Scientist: The target is a bromodomain-containing protein from Bilateria, possibly just one domain of it: MYSSYEYSYPHSKEQQPIDPEQLFMTLKNILQQVKSHAAAWPFQKPVDKCEAPDYYDHIKFPMDLKSMQDRLKNRYYVHKRIFTADMTRIFSNCRAYNDPDTEYYKCANTLEKFLHQKLKEFKLLD

The starting design is a 64-residue minibinder: MKLTEKQIEKYAKEIAKAFRKAMKEGGSLSKAFAKYLKKDLSSLDPSYKSMMKLFEKAKKLAEQ

A model of the two together, with the target as the first chain:
Amino acid sequence: MYSSYEYSYPHSKEQQPIDPEQLFMTLKNILQQVKSHAAAWPFQKPVDKCEAPDYYDHIKFPMDLKSMQDRLKNRYYVHKRIFTADMTRIFSNCRAYNDPDTEYYKCANTLEKFLHQKLKEFKLLD
Amino acid sequence: MKLTEKQIEKYAKEIAKAFRKAMKEGGSLSKAFAKYLKKDLSSLDPSYKSMMKLFEKAKKLAEQ
């Protein structure tokens, strides 16, 4: 049984100017705004496996805003790219599963544009 | 929660009224649907599949 979960990565004073607590609070704010957006309704919680087993045959790496909230609470998002990767996965899964003329596809595009605007506002774009 | 077909029929008719208003005003169906979910269906917490059925049925009704 592995007993060590303590990982100390090297700190470079020139690599990451953002305080870890500041990053956490910023991502919390962004996630709250994304969850409150009118285009977010398709993405609020996991697709029910019992109701849509074929969804999980098509989508190998599911993600949703509730799962992201749980990950944020557990301090999983230690880098901005981990957060944006999960959010991008929500949108790419939606676009892969649904036709481009569906409202769900349009919601993904709308919400992704909103996310990009917030990332720019908080200077989290790469 | 999985909605019954009777619930879907009932709520889709109500949502369709909001969709027709949004269509007439150039508004967003997503905004109308999200508002309805939050206001009138929040306690039921509809499943993903139930929300899809509701949306598609309401849209079809609104387009008649």

Where do they meet?

Colleague: The binder's second helix lies against the target's A38, W41 and E103. The following loop meets target K45 and E51, and the third helix reaches target W41, V47, E51, E103 and Y104. Of these, E103 and Y104 are in a helix and the rest in loops. All structures and outcomes here are model predictions, untested by experiment.

Scientist: Take F33→Y/L37→A/Y48→F. In the binder's second helix, F33 and L37 touch target W41, and in the third, Y48 touches target V47.

Colleague: This mutant is predicted to weaken binding, and the model cannot place it reliably. Shortening L37 may remove nonpolar cover from the tryptophan, but adding a hydroxyl at 33 or removing one at 48 could also matter.

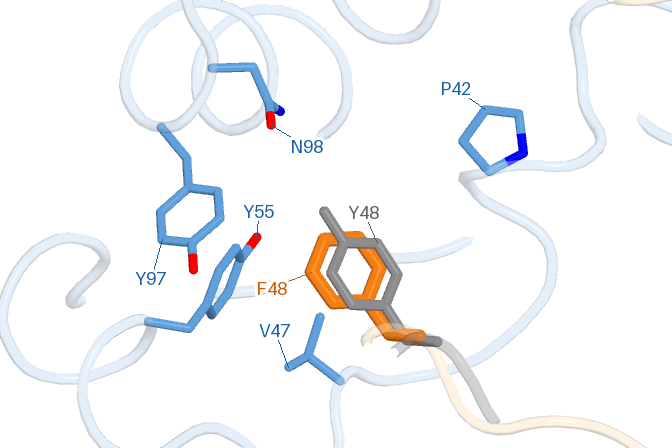
Binder Y48→F near target P42, V47 and Y97, with the old side chain gray, the new one orange and target residues blue. Dashes in these pictures mark polar contacts in a single prediction; the discussion ignores those that don't recur across predictions.

Scientist: What about K31→R/P46→A/M51→I? Binder K31 touches target A38, the backbone of binder P46 hydrogen-bonds to target K45, and binder M51 rests on target W41.

Colleague: It ranks far lower, with no dependable binding position. Losing proline may loosen the loop, and branched isoleucine may fit less well than flexible methionine.

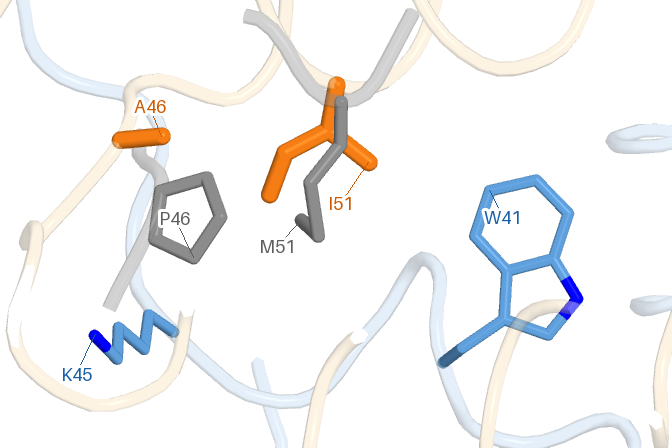
Binder M51→I and P46→A with target W41 and K45.

Scientist: And K2→E/A34→R/D45→S? Binder K2 touches target E51, binder A34 sits against target A38 and W41, and binder D45 has a salt bridge and backbone hydrogen bond with target K45.

Colleague: Expect a weaker binder, whose placement is uncertain. Each mutation has a plausible cost: glutamate faces another acid, arginine crowds an alanine-sized space, and serine cannot form the salt bridge.

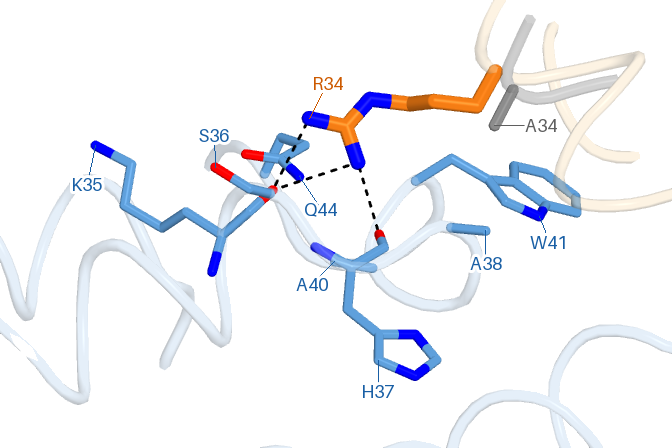
Binder A34→R near target A38, W41 and Q44.

Scientist: How does D45→V/Y48→M/K49→Y fare? Binder D45 pairs with target K45, Y48 touches target V47, and K49 lies along target E51, hydrogen-bonding to its backbone.

Colleague: That is predicted to be damaging, and no clear arrangement emerges. It gives up the loop's salt bridge and the aromatic ring at 48, though neither can be singled out.

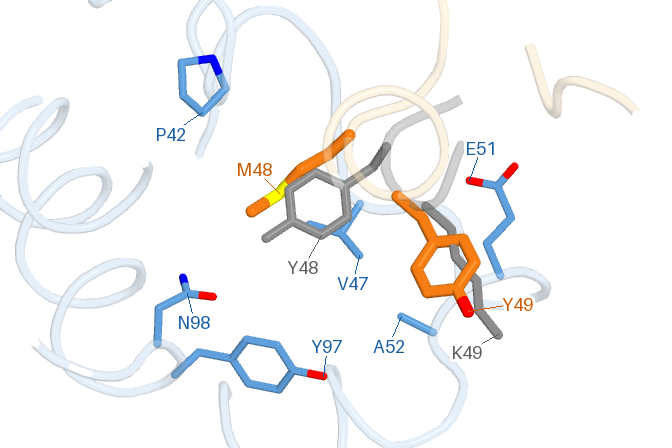
Binder Y48→M and K49→Y near target V47, E51 and Y97.

Scientist: Consider P46→E/M51→I/M52→W. Binder P46 and M51 meet target K45 and W41, while M52 touches target Y104 and makes a backbone hydrogen bond with it.

Colleague: The set is expected to reduce affinity sharply, leaving the complex poorly defined. Tryptophan may be too bulky at 52, but this is also another mutant that loses both P46 and M51.

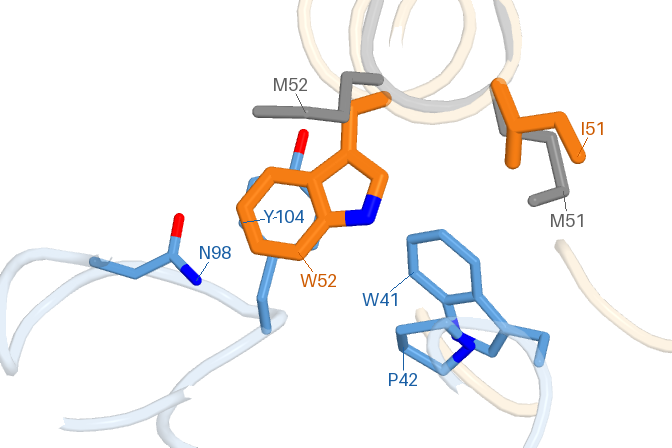
Binder M52→W and M51→I, overlaid on the working design's pose, with target W41, P42 and Y104.

Scientist: What does Y48→W do? The binder's tyrosine touches target V47.

Colleague: It is predicted to strengthen binding greatly, and this mutant becomes the working design. W48 keeps the V47 contact and hydrogen-bonds to the backbone of target P42. The indole probably suits this spot because it combines a broad nonpolar face with an NH donor. The gain comes even though binder L37 and M51 lose contact with target W41.

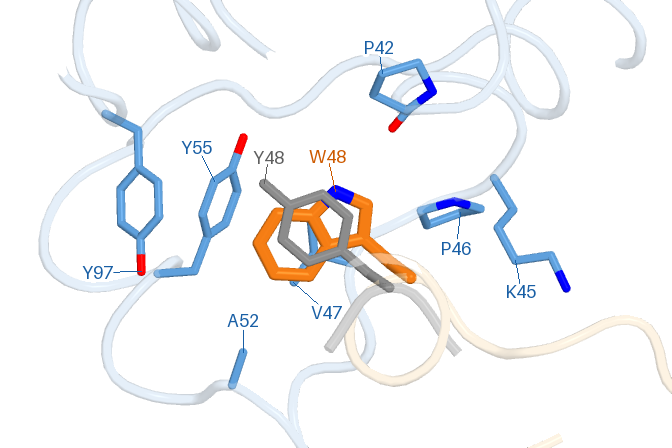
Binder Y48→W among target P42, V47, Y55 and Y97.

Scientist: From there, F33→Q/K38→L/F55→M? Binder F33 touches target W41, and F55 in the third helix touches target W41 and E103. Binder K38, in the second helix, has no consistent partner.

Colleague: This ranks much lower than the working design and has no trustworthy placement. Both phenylalanines beside the target's tryptophan are gone, which likely costs aromatic packing.

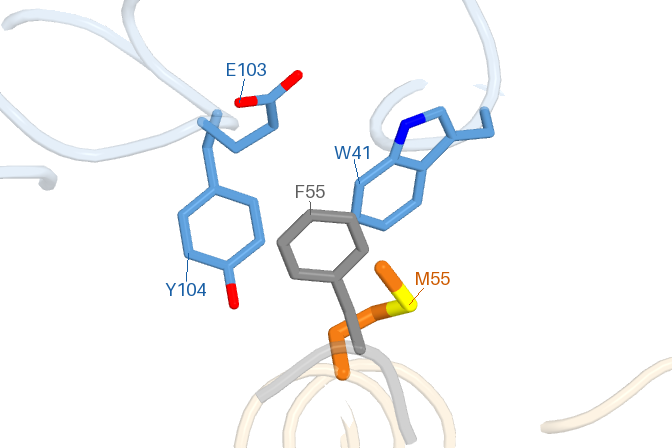
Binder F55→M, overlaid on the working design's pose, with target W41, E103 and Y104.

Scientist: And K38→Y, at that binder position without a regular contact?

Colleague: It is predicted to be tolerated, ranking about level, so the working design keeps lysine. The tyrosine touches target W41 and Q44, and hydrogen-bonds to Q44 and the backbones of target H37 and W41. Those contacts don't explain the lack of gain: a busier interface need not rank higher.

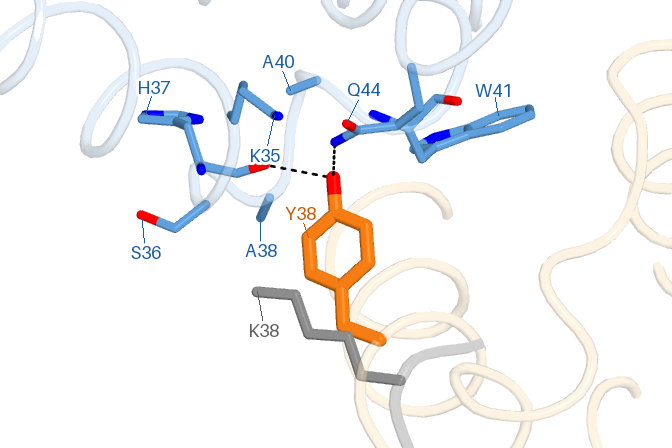
Binder Y38 from K38→Y near target H37, W41 and Q44.

Scientist: What of D45→K/M52→E/E56→K? Binder D45 pairs with target K45. M52 now touches target W41, P42 and Y104, and E56 lies against target Y104 with a hydrogen bond.

Colleague: A much weaker binder is expected, with no settled position. Lysine at 45 would face another positive charge, glutamate at 52 brings an acid among rings, and lysine at 56 cannot accept a hydrogen bond. Any could contribute.

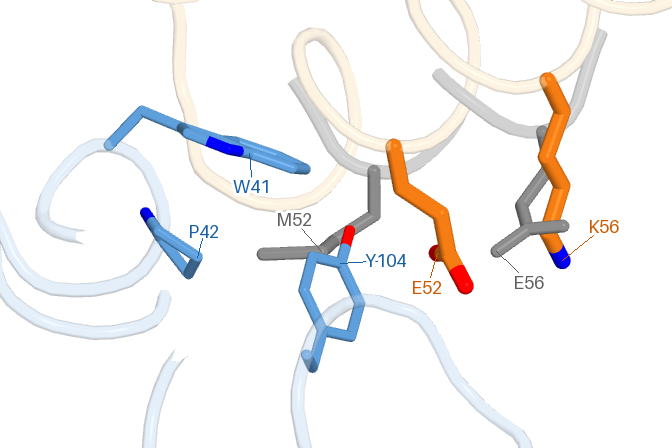
Binder M52→E and E56→K with target W41, P42 and Y104.

Scientist: What about S47→E? This serine in the binder's loop hydrogen-bonds to target E51.

Colleague: That is predicted to be very damaging, and the model loses confidence in the complex. Glutamate probably removes a donor while placing a negative charge beside the target's acid.

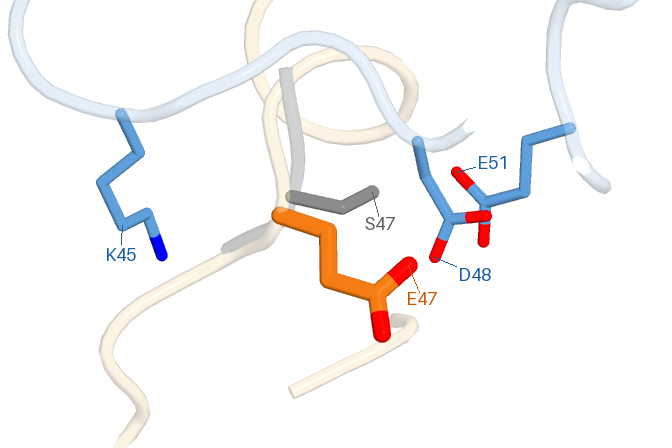
Binder S47→E near target K45, D48 and E51.

Scientist: Take K38→M/M52→A/F55→S. Binder K38 has no lasting contact, M52 touches target W41, P42 and Y104, and F55 touches target W41 and E103.

Colleague: Affinity is expected to fall steeply, and the binding position is unresolved. The small residues at 52 and 55 probably leave the target's aromatic surface poorly covered.

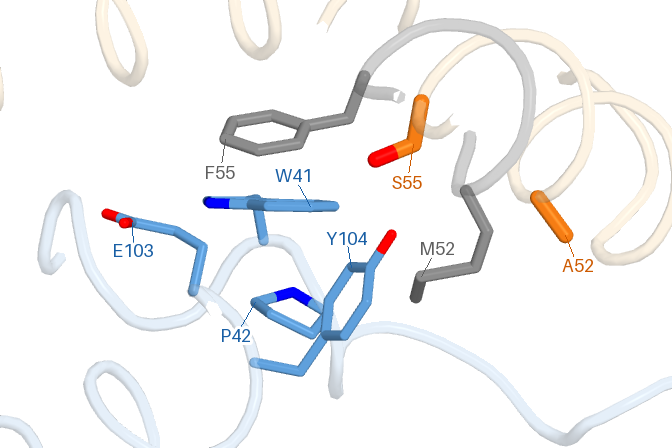
Binder F55→S and M52→A, overlaid on the working design's pose, with target W41, E103 and Y104.

Scientist: How about S47→Y, replacing the binder's hydrogen-bond partner for target E51?

Colleague: It ranks far lower, without a reliable fit. Tyrosine has a hydroxyl too, but holds it much farther out on a bulky ring, so reach and size probably matter as well as charge.

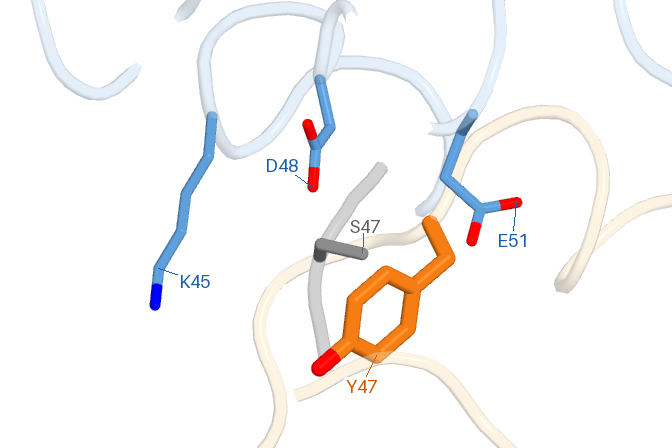
Binder S47→Y near target K45, D48 and E51.

Scientist: And S30→R/F33→Y/P46→T? Binder S30, in the second helix, hydrogen-bonds to target W41 and E103. F33 touches target W41, and the backbone of P46 bonds to target K45.

Colleague: This is predicted to weaken binding severely, with no convincing docked structure. Arginine might seem a match for E103, but may not fit the serine's space. The other mutations could equally be responsible.

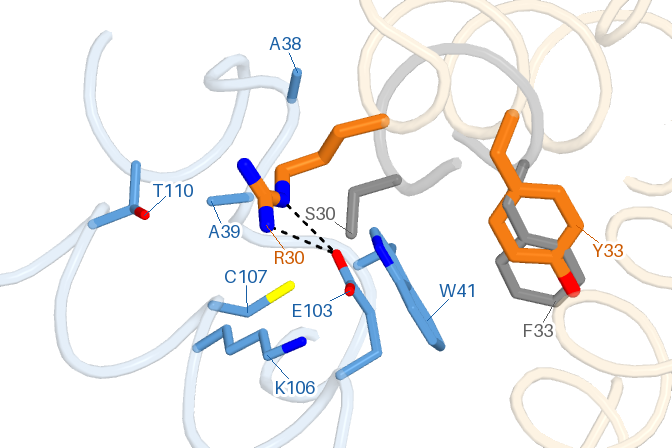
Binder S30→R and F33→Y near target A38, W41 and E103.

Scientist: What happens with S47→D, where the binder's serine bonds to target E51?

Colleague: It is expected to be a far weaker binder, again with uncertain placement. Aspartate is short, but still an acid facing an acid. Taken with glutamate and tyrosine, this suggests the position needs a small, neutral hydrogen-bond donor.

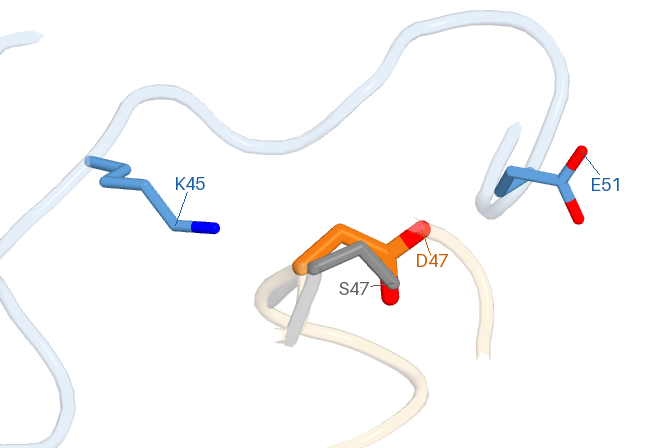
Binder S47→D with target K45 and E51.

Scientist: Consider K49→F/M52→R/E56→D in the binder's third helix. K49 touches target E51 and bonds to its backbone, M52 touches target W41, P42 and Y104, and E56 touches and bonds to target Y104.

Colleague: Together they are expected to enhance affinity, and all three enter the working design. F49 stays against E51 without the hydrogen bond. R52 hydrogen-bonds to target N98 and, through a backbone bond, to Y104, which it also touches. D56 keeps both kinds of contact with Y104. Elsewhere, binder W48 gains target Y55 and Y97, and binder M51 regains target W41. Arginine's long stem and polar tip may suit this mixed surface, or the helix may simply seat better. No mutation can be credited individually.

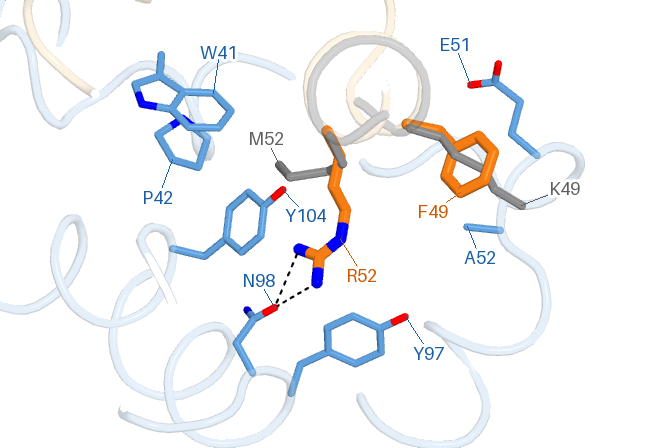
Binder M52→R and K49→F near target E51, N98 and Y104.

Scientist: From that design, F33→I? The binder's phenylalanine rests against target W41.

Colleague: It ranks much lower. Isoleucine still touches W41, and binder F55 gains target Y104, but binder W48 loses its hydrogen bond to the target's P42 backbone. The flat ring may help position the whole binder in a way a branched side chain cannot.

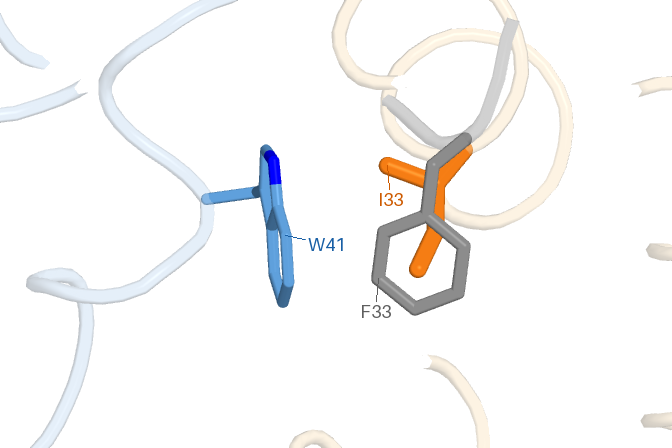
Binder F33→I beside target W41.

Scientist: And F33→D/F55→L/D56→S? Binder F33 touches target W41, F55 touches target W41 and E103, and D56 touches and bonds to target Y104.

Colleague: It is predicted to be highly damaging, with no well-defined complex. Losing both rings and putting a charge beside the tryptophan are likely causes, though serine may also fall short of Y104.

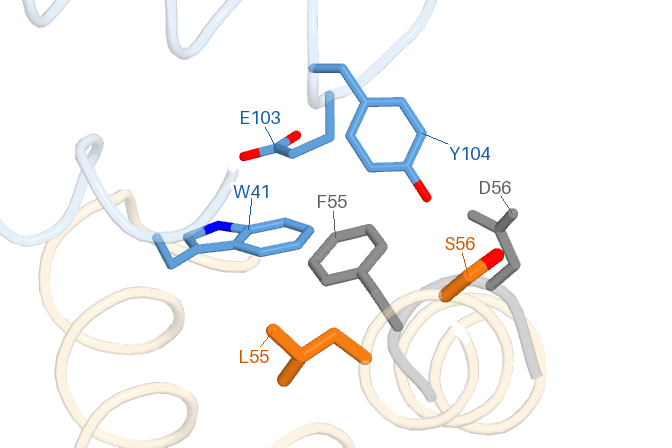
Binder F55→L and D56→S, overlaid on the working design's pose, with target W41, E103 and Y104.

Scientist: Which design comes out best overall?

Colleague: The one carrying Y48→W/K49→F/M52→R/E56→D. It ranks far above the start, and its interface is predicted with confidence: MKLTEKQIEKYAKEIAKAFRKAMKEGGSLSKAFAKYLKKDLSSLDPSWFSMRKLFDKAKKLAEQ

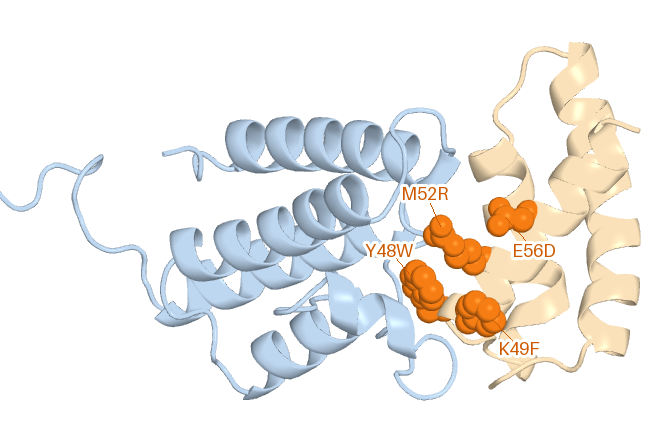
The final complex, with the target pale blue, the binder pale orange and side chains that differ from the start as orange spheres.

Scientist: So what does this target want from a binder?

Colleague: The predictions favor tryptophan at binder position 48, bonding to the target's P42 backbone and lying against its V47, Y55 and Y97. They also favor serine at 47, facing target E51, and phenylalanine at 33, against target W41. Those preferences rest on single mutations.

Evidence for the rest comes from combinations. On the binder, it favors F49 against target E51, R52 reaching target N98 and Y104, and D56 bonding to Y104. It also supports keeping small S30 and A34 with nonpolar M51 and F55 around the target's W41 region, and D45 and P46 in the loop by target K45.

The predictions argue against acids or a bulky ring at binder 47, stripping aromatic cover from target W41, and probably placing like charges face to face. Extra contacts from a tyrosine at binder 38 bring no predicted benefit.